# Nanobody design against a membrane-bound lysozyme inhibitor

The target is the membrane-bound lysozyme inhibitor of c-type lysozyme from Pseudomonadota.

Target sequence: MRQMRQSRARSEGGAALLWALTLVTAGPSVAAAPWPFEGVWDCEVGTFTFTGSDYDSGEAPMPIVDIAPEGDTFTLTFEDDYQLSLAMNPDGTMTWFSPVSGDSFLCRRTP

Starting nanobody, numbered sequentially along the chain: EVQLVESGGGLVQAGGSLRLSCVASGIELLYKLNAWYRQPPGNERDWVATILGGITFYADSVKGRFTVSRDNAKNTLYLQMNSLEPEDTATYYCWDEYNKIWGQGTLVTVSS

In silico complex, binder last:
């Protein structure tokens, strides 16, 4: 009558903790190549800085919550549904456009 | 040497349609940002519509009635204006962002 040694199903917290913590986050966090609009730009009215996650027009960083590429044009969406459109020009300049106001600037990358 | 020349303006009845053209010469302007603006009599110049790449944008006052488009083979920007209202009466200007150039304007008059 030796089935009692294995008859009690038990769950140990160690197996569940090991499962949840160690495997999920290791591989896919490798950074992608930068977006073409990333950098520090002179945009006629000021210096605008774009990273993969933030836009800063000189006041405070605004988190970018979505990036929608179409060819060389990128539509950025922010937390309050504000949007910008950025178009990369063949000469290395960038066009900045606000669909809310219709304002546009021609931007030059700073060294 | 770089010019934008608007045409197609005129007198039209309310509810009518009109198509404006803006022909660029001296350089290819139309793969970047191009726009239409309008200046009502005695008022400031207002944004109407923009084409950037293949994407179009409109002021709220013209959404659903106006369509901006670009013909790269003809180096020409268009504004199709439908369901015209007397409030659309203005001089319409073509804009090229890259060269910072305005056209001379074309007058649109919408009569009731």
């Amino acid at each position: 009558m030796r089935q009692m040694r294995q008859s009690r199903a038990r769950s140990e917290g160690g197996a569940a903790l090991l499962w949840a913590l160690t495997l999920v986050t290791a591989g896919p966090s490798v950074a992608a190549a930068p977006w073409p609009f990333e950098g520090v730009w002179d945009c006629e009215v000021g210096t605008f800085t774009f990273t993969g996650s933030d836009y800063d027009s000189g006041e405070a960083p605004m988190p970018i919550v979505d990036i929608a590429p179409e060819g060389d044009t990128f539509t950025l969406t922010f937390e309050d549904d504000y949007q910008l459109s950025l178009a990369m020009n063949p000469d290395g300049t960038m066009t900045w456009f606000s669909p809310v106001s219709g304002d546009s600037f021609l931007c030059r990358r700073t060294p | 040497e770089v010019q934008l020349v608007e045409s197609g303006g005129g007198l039209v009845q309310a509810g009518g349609s009109l198509r404006l053209s803006c022909v660029a010469s001296g350089i290819e302007l139309l793969y970047k940002l191009n726009a239409w603006y309008r200046q009502p009599p005695g008022n400031e110049r207002d944004w109407v519509a923009t084409i950037l790449g293949g994407i179009t944008f409109y002021a709220d006052s013209v959404k659903g009635r106006f369509t901006v488009s670009r013909d790269n083979a003809k180096n020409t920007l268009y504004l199709q204006m439908n369901s015209l209202e007397p409030e659309d009466t203005a001089t319409y200007y073509c804009w090229d962002e890259y060269n910072k150039i305005w056209g001379q304007g074309t007058l649109v008059t919408v009569s009731s």

All structures here are computed models of target and binder together, so every binding outcome is a prediction and not a measurement.

Round 1. Binder Tyr31 to Asn, in CDR1, leaves predicted affinity about the same. Neither the large aromatic ring nor the small amide holds a consistent contact with the target, so there seems little to gain or lose here in this design. The starting sequence remains the running best.

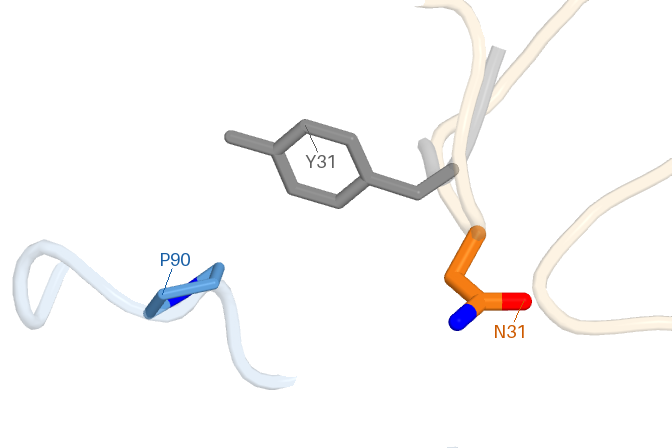
Binder Tyr31 to Asn near target Pro90, with the old side chain in gray, the new one in orange and target residues in blue. Each close-up shows one of several predicted models, with close polar atoms joined by dashes; only those that persist from model to model count as bonds in the text.

Round 2. Binder Gly53 to Lys, in CDR2, makes no real difference to the prediction. The glycine only grazes target Thr73, whereas the lysine lies against target Ala87 and hydrogen-bonds to the backbone of Met88. A long, flexible side chain gives up freedom and water when it settles, which may cancel the value of these contacts. Gly53 stays.

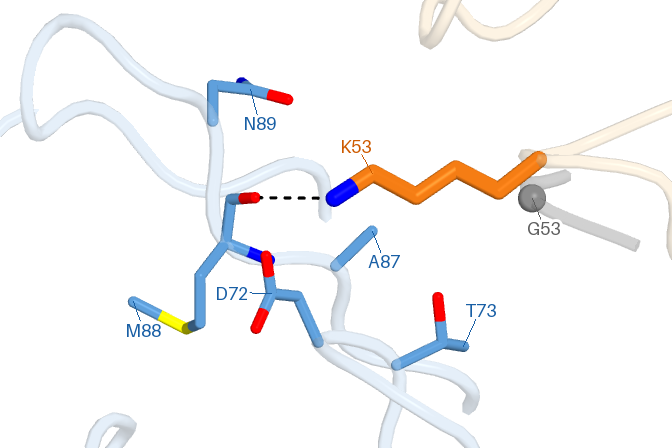
Binder Gly53 to Lys, with target Asp72, Thr73, Ala87, Met88 and Asn89.

Round 3. Binder Thr50 to Tyr and Leu52 to Ile, both in CDR2, are together strongly disfavored by the calculation. In the running best, Thr50 touches target Phe97, and Leu52 spreads across the target's strand residues Thr73, Ser85, Ala87, Thr95 and Phe97. The variant cannot be placed reliably on the target, so its contacts are unknown. Either the added bulk at 50 or the shifted branch at 52 could spoil a close fit. Neither replacement is kept.

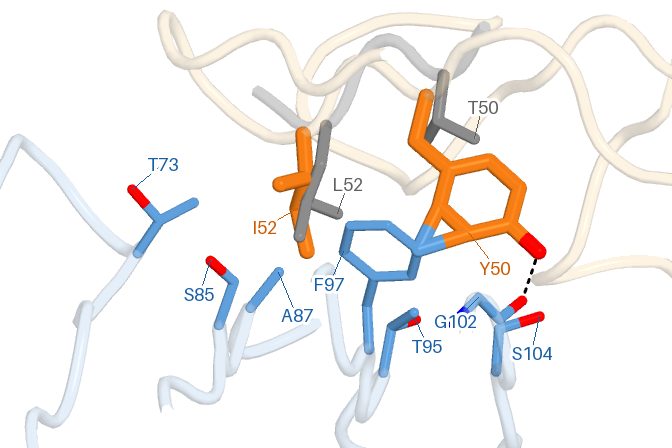
Binder Thr50 to Tyr and Leu52 to Ile, with target residues including Thr73, Ser85, Ala87, Thr95 and Phe97.

Round 4. With binder Tyr31 to Phe, the design comes out level in the prediction. The tyrosine has no lasting contact, and the phenylalanine merely brushes target Asn89. As in round 1, this CDR1 position appears to matter little in the starting design, and Tyr31 is retained.

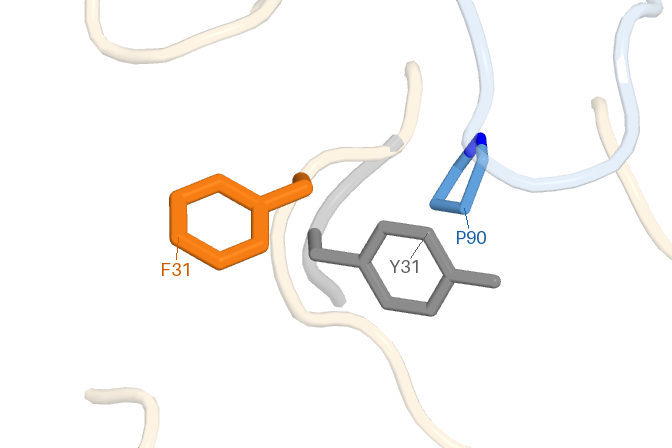
Binder Tyr31 to Phe, with target Pro90.

Round 5. Binder Leu33 to Arg, in CDR1, is predicted to bind much more weakly. Like the leucine, the arginine rests against target Thr95, Phe97 and Ser104, and it adds a hydrogen bond to the backbone of target Gly102. Binder Glu97, however, loses touch with target Phe105. The likely cost is a long, charged side chain in an uncharged patch that suits a compact hydrophobic one. Leu33 stays.

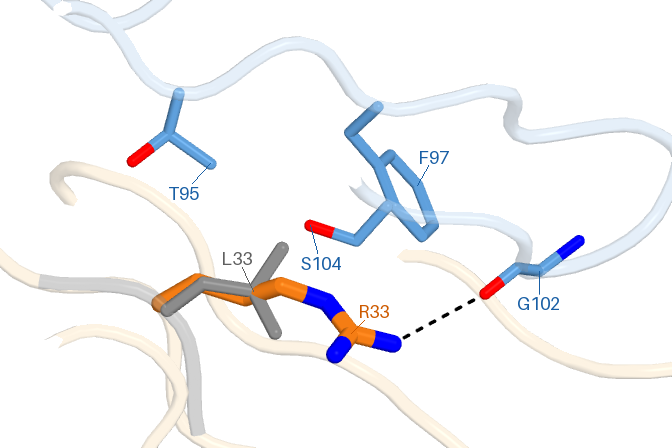
Binder Leu33 to Arg, with target Thr95, Phe97, Gly102 and Ser104.

Round 6. Binder Gly54 to Ser, in CDR2, has no clear effect on predicted binding. The glycine makes no consistent contact, while the serine forms a hydrogen bond with target Glu70. Water competes well for such a carboxylate, so the bond may be worth little by itself. The running best is unchanged.

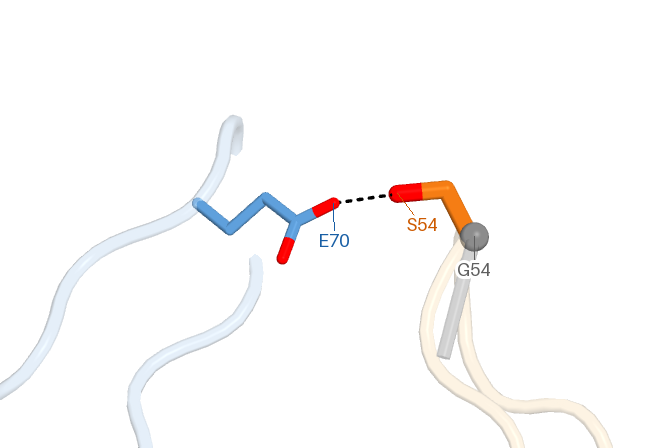
Binder Gly54 to Ser, with target Glu70.

Round 7. Binder Phe57 to Tyr, in CDR2, is predicted to bind more tightly. The ring keeps its place against target Phe97 and Pro99, and the new hydroxyl hydrogen-bonds to target Ser85. The gain plausibly comes from adding a polar bond on a rigid, already positioned ring without sacrificing any packing. This design becomes the running best.

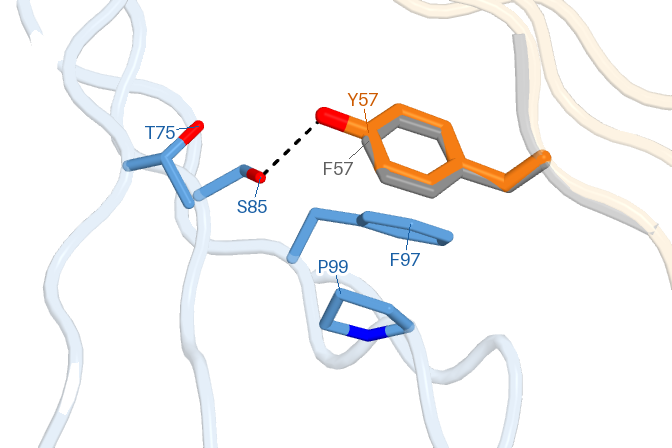
Binder Phe57 to Tyr, with target Thr75, Ser85, Phe97 and Pro99.

Round 8. Predicted affinity holds steady with binder Glu97 to Lys, in CDR3. The glutamate sits near the like charge of target Glu44, hydrogen-bonds to target Ser104 and the Leu106 backbone, and lies against Ser104 and Phe105. The lysine keeps that packing, bonds to the Ser104 backbone and forms a salt bridge with Glu44. But the Leu106 bond disappears, as does binder Lys100's own salt bridge to Glu44, so the charge reversal seems only to trade one pairing for another. Binder Glu97 stays.

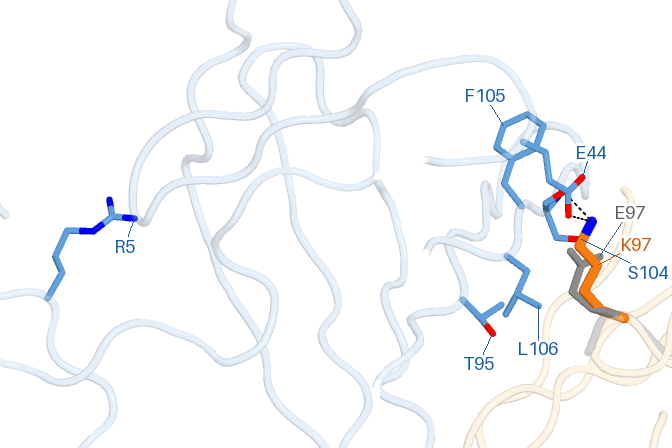
Binder Glu97 to Lys, with target residues including Glu44, Ser104, Phe105 and Leu106.

Round 9. Binder Tyr57 to Ile comes out far behind in the prediction. The tyrosine bonds to target Ser85 and covers Phe97 and Pro99, whereas the isoleucine variant yields no dependable model of the complex. Since phenylalanine also served here, the loss of the flat ring is a likelier cause than the loss of the hydroxyl alone. Tyr57 remains.

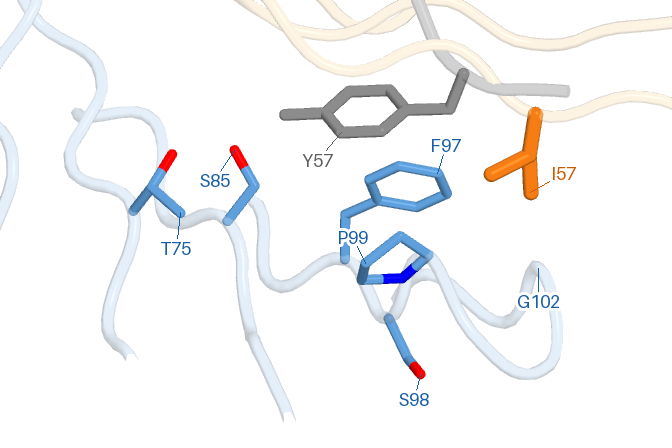
Binder Tyr57 to Ile, with target residues including Ser85, Phe97 and Pro99.

Round 10. Binder Lys32 to Ala in CDR1 and Gly54 to Ser in CDR2 are jointly favored by the calculation. Neither original residue holds a regular contact. Now the backbone of Ala32 hydrogen-bonds to target Asn89, and Ser54 bonds to target Glu70. The serine alone was neutral in round 6, which points to the alanine or the combination, though that test preceded Tyr57. A smaller side chain may let CDR1 settle closer to the target. Both replacements enter the running best.

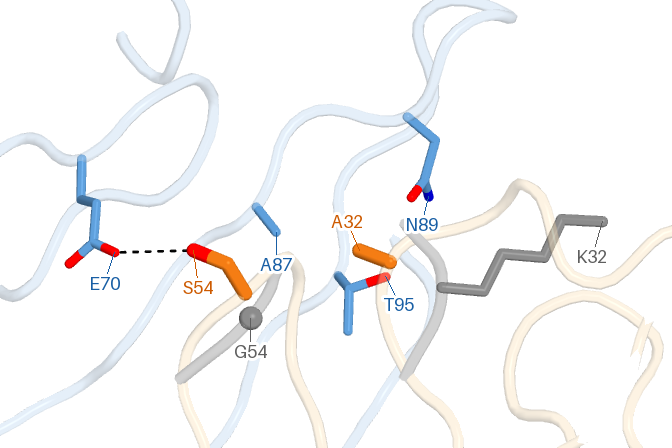
Binder Lys32 to Ala and Gly54 to Ser, with target Glu70, Ala87, Asn89 and Thr95.

Round 11. Binder Tyr98 to Pro, in CDR3, is predicted to diminish binding. The tyrosine hydrogen-bonds to target Asp91 and leans on both Asp91 and Leu106. Proline only skims Leu106, and binder Glu97 loses its contact with target Phe105. Proline probably lacks the reach and the donor group this site rewards, and it may also constrain the loop. Tyr98 is kept.

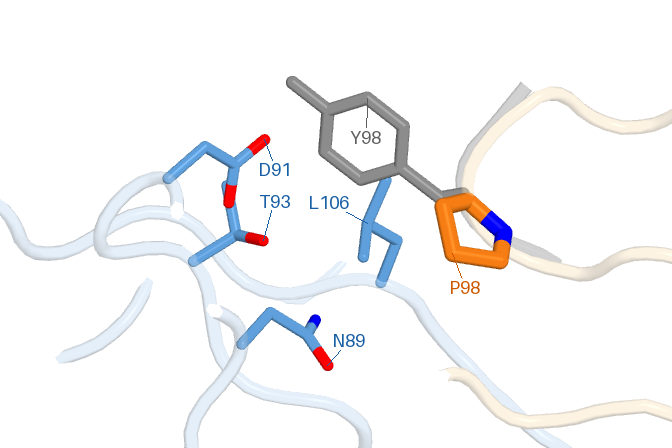
Binder Tyr98 to Pro, with target Asn89, Asp91, Thr93 and Leu106.

Round 12. With binder Thr50 to Asp and Leu52 to Ile, predicted affinity falls sharply. Asp50 still meets target Phe97. Ile52 keeps target Ser85, Ala87 and Thr95 but loses Thr73 and Phe97, and the binder's framework Trp47 comes away from target Phe97, Ser101 and Gly102. A carboxylate beside an aromatic face could be costly, as could the altered branching at 52. Ile52 also featured in round 3, but is never tested alone, so the cause stays unresolved. Both replacements are dropped.

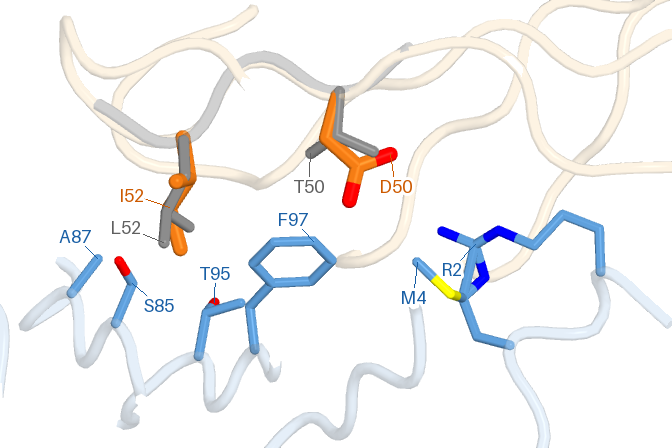
Binder Thr50 to Asp and Leu52 to Ile, with the old binder laid onto the new pose and target residues including Ser85, Ala87, Thr95 and Phe97.

Round 13. Binder Ile55 to Asp, in CDR2, is disfavored by the calculation. The isoleucine lies against target Glu70 and Thr73. The aspartate gives up that packing and brings a negative charge close to Glu70, so lost contact and repulsion probably both contribute. Ile55 stays.

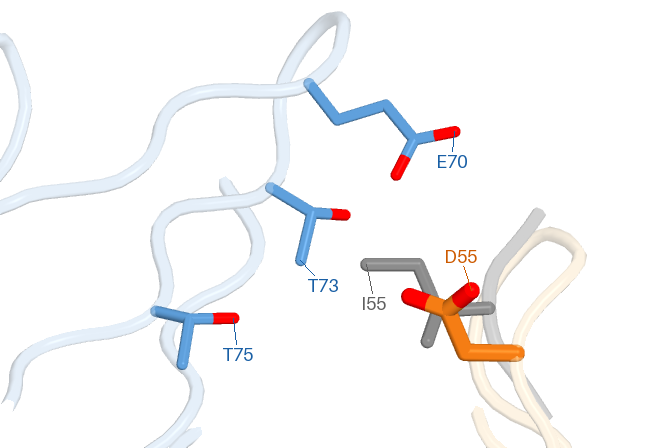
Binder Ile55 to Asp, with target Glu70, Thr73 and Thr75.

Round 14. Binder Leu29 to Phe, in CDR1, is predicted to boost binding. Neither side chain makes a stable contact with the target, and binder Glu97 even loses its packing against target Phe105. The contacts do not explain the gain, although an indirect effect on the shape of CDR1 is possible. Phe29 joins the running best.

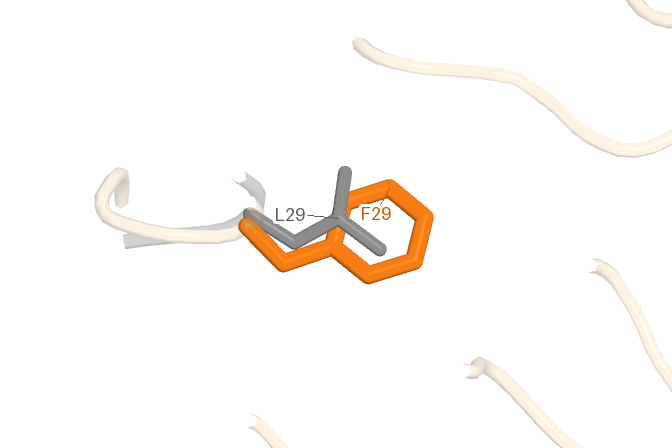
Binder Leu29 to Phe, with no target residue near enough to be drawn.

Round 15. Predicted affinity falls steeply with binder Tyr57 to Gln. Glutamine still reaches target Phe97 and Pro99 but lacks the bond to Ser85. Binder Ala32 loses its bond to target Asn89, and binder Ile55 leaves target Glu70. Regained contacts, binder Leu33 with target Ser104 and binder Glu97 with target Phe105, do not compensate. A flexible amide appears to be a poor substitute for the ring, and Tyr57 stays.

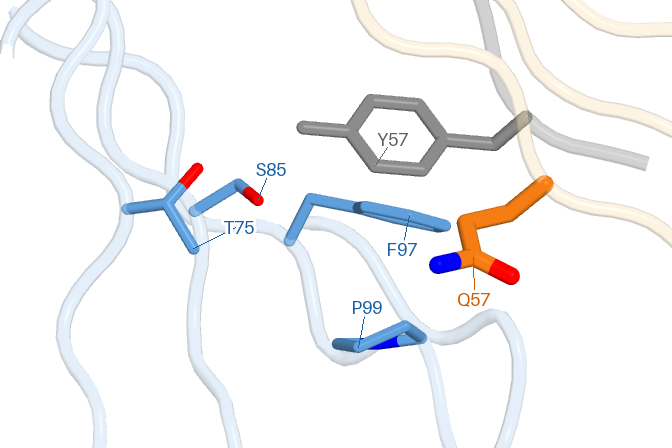
Binder Tyr57 to Gln, with target Thr75, Ser85, Phe97 and Pro99.

Round 16. Binder Tyr57 to Gly is predicted to bind far more weakly. Only a faint contact with target Phe97 survives, with none to Ser85 or Pro99. The same neighboring contacts shift as in round 15, and binder Leu52 also loses target Thr73. This suggests that the ring helps seat the whole binder as well as making its own contacts. The running best is unchanged.

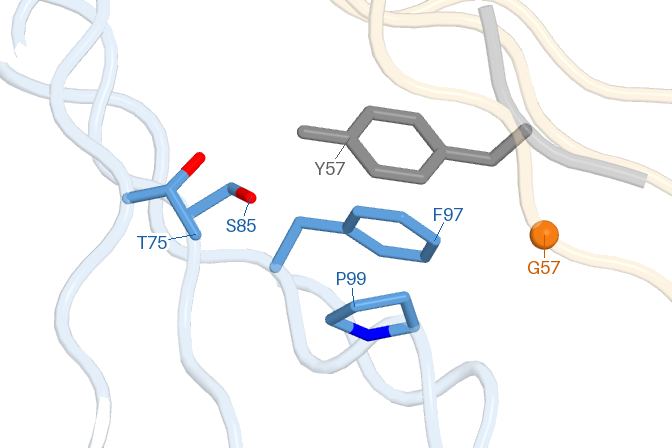
Binder Tyr57 to Gly, with target Thr75, Ser85, Phe97 and Pro99.

Round 17. Binder Tyr31 to His comes out behind in the prediction. In the current running best, unlike the starting design, Tyr31 rests against target Asn89, Pro90 and Asp91. The smaller histidine keeps only Pro90, although binder Glu97 regains target Phe105. Position 31 seems to have become part of the interface as CDR1 changed, which would explain why rounds 1 and 4 showed no such sensitivity. Tyr31 is retained.

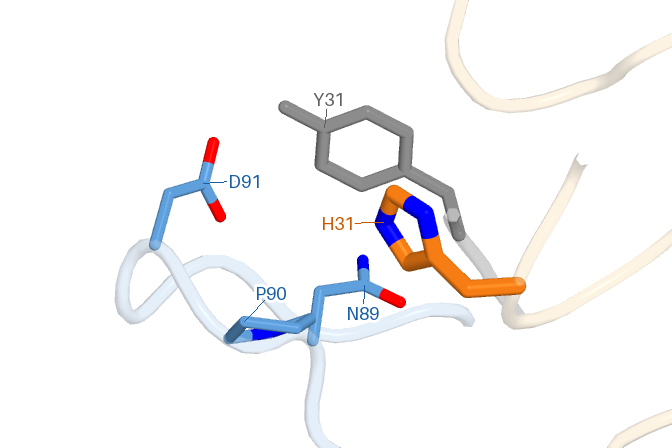
Binder Tyr31 to His, with target Asn89, Pro90 and Asp91.

Round 18. Binder Leu33 to Ser in CDR1, with Thr50 to Ile in CDR2, is predicted to diminish binding greatly. Ser33 keeps target Thr95 but no longer reaches Phe97, while Ile50 touches Phe97 as the threonine does. Binder Tyr57 gains packing against target Ser85, but binder Trp47 loses target Ser101 and binder Ser54 loses its bond to target Glu70. Thinner hydrophobic cover over Phe97 is a plausible cause, though the two effects cannot be separated. Neither replacement is kept.

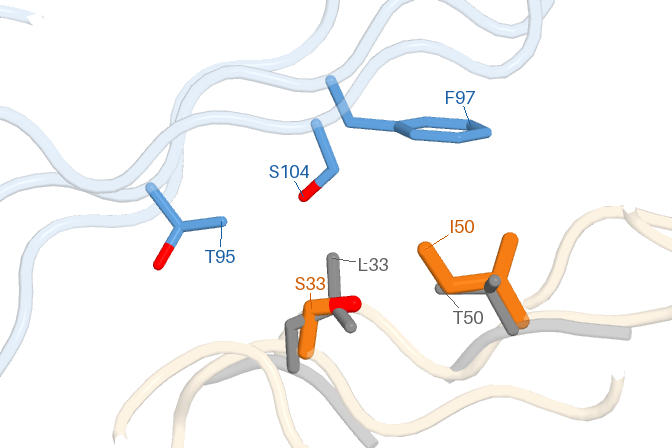
Binder Leu33 to Ser and Thr50 to Ile, with target Thr95, Phe97 and Ser104.

Round 19. Binder Leu52 to Thr and Gly53 to Asn, both in CDR2, put the design far behind in the prediction. Thr52 makes only glancing contact with target Thr73, Ser85 and Ala87, and loses Thr95 and Phe97. Asn53 grazes target Asp72 as well as the Thr73 that glycine brushes. Binder Leu33 and Glu97 regain target Ser104 and Phe105, respectively. Since position 53 tolerated lysine in round 2, the lost leucine packing is the likelier cause, though it is not isolated. Both replacements are dropped.

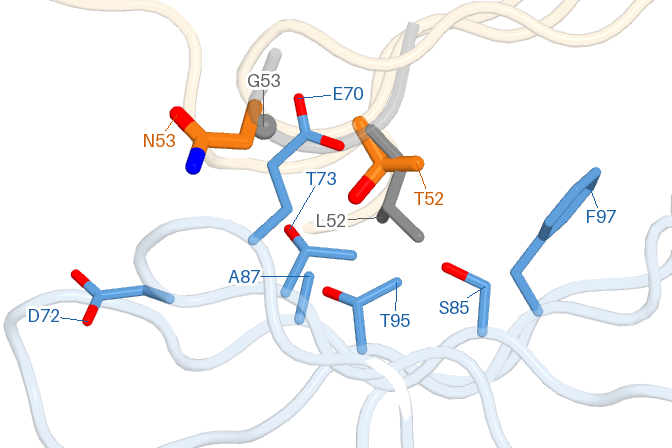
Binder Leu52 to Thr and Gly53 to Asn, with target residues including Asp72, Thr73, Ser85, Ala87, Thr95 and Phe97.

The best design overall is the one from round 14, carrying Leu29 to Phe, Lys32 to Ala, Gly54 to Ser and Phe57 to Tyr. It is predicted to bind much more tightly than the starting design, and its interface is modeled with confidence.

Final sequence: EVQLVESGGGLVQAGGSLRLSCVASGIEFLYALNAWYRQPPGNERDWVATILGSITYYADSVKGRFTVSRDNAKNTLYLQMNSLEPEDTATYYCWDEYNKIWGQGTLVTVSS

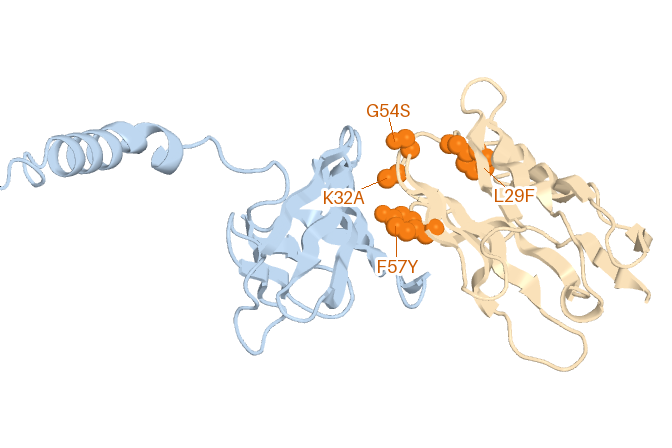
The whole final complex, with the target in pale blue, the binder in pale orange and the side chains that differ from the start as orange spheres.

For this target, the predictions favor a close, uncharged fit around its Phe97 and the neighboring strands, supplied by binder Leu33, Trp47, Thr50, Leu52 and Tyr57. Position 57 needs an aromatic ring, preferably tyrosine, whose hydroxyl reaches target Ser85. Leucine is the best-supported choice at 33 and 52, and threonine at 50, although 50 and 52 are only ever changed in paired replacements.

Around this center, the predictions favor tyrosines at binder 31 and 98 against the target's Asn89 to Asp91 stretch, and hydrophobic Ile55 beside target Glu70 and Thr73. They also favor small Ala32 together with Ser54, which bond to target Asn89 and Glu70, and Phe29 for reasons the contacts do not reveal. Target Glu44 can pair with a binder lysine at 97 or 100, with no predicted gain from offering both. The changes to avoid are loss of the ring at 57, arginine at 33, an acid at 55, proline at 98 and histidine at 31. An extra hydrogen bond looks most useful when the existing packing and uncharged center are preserved.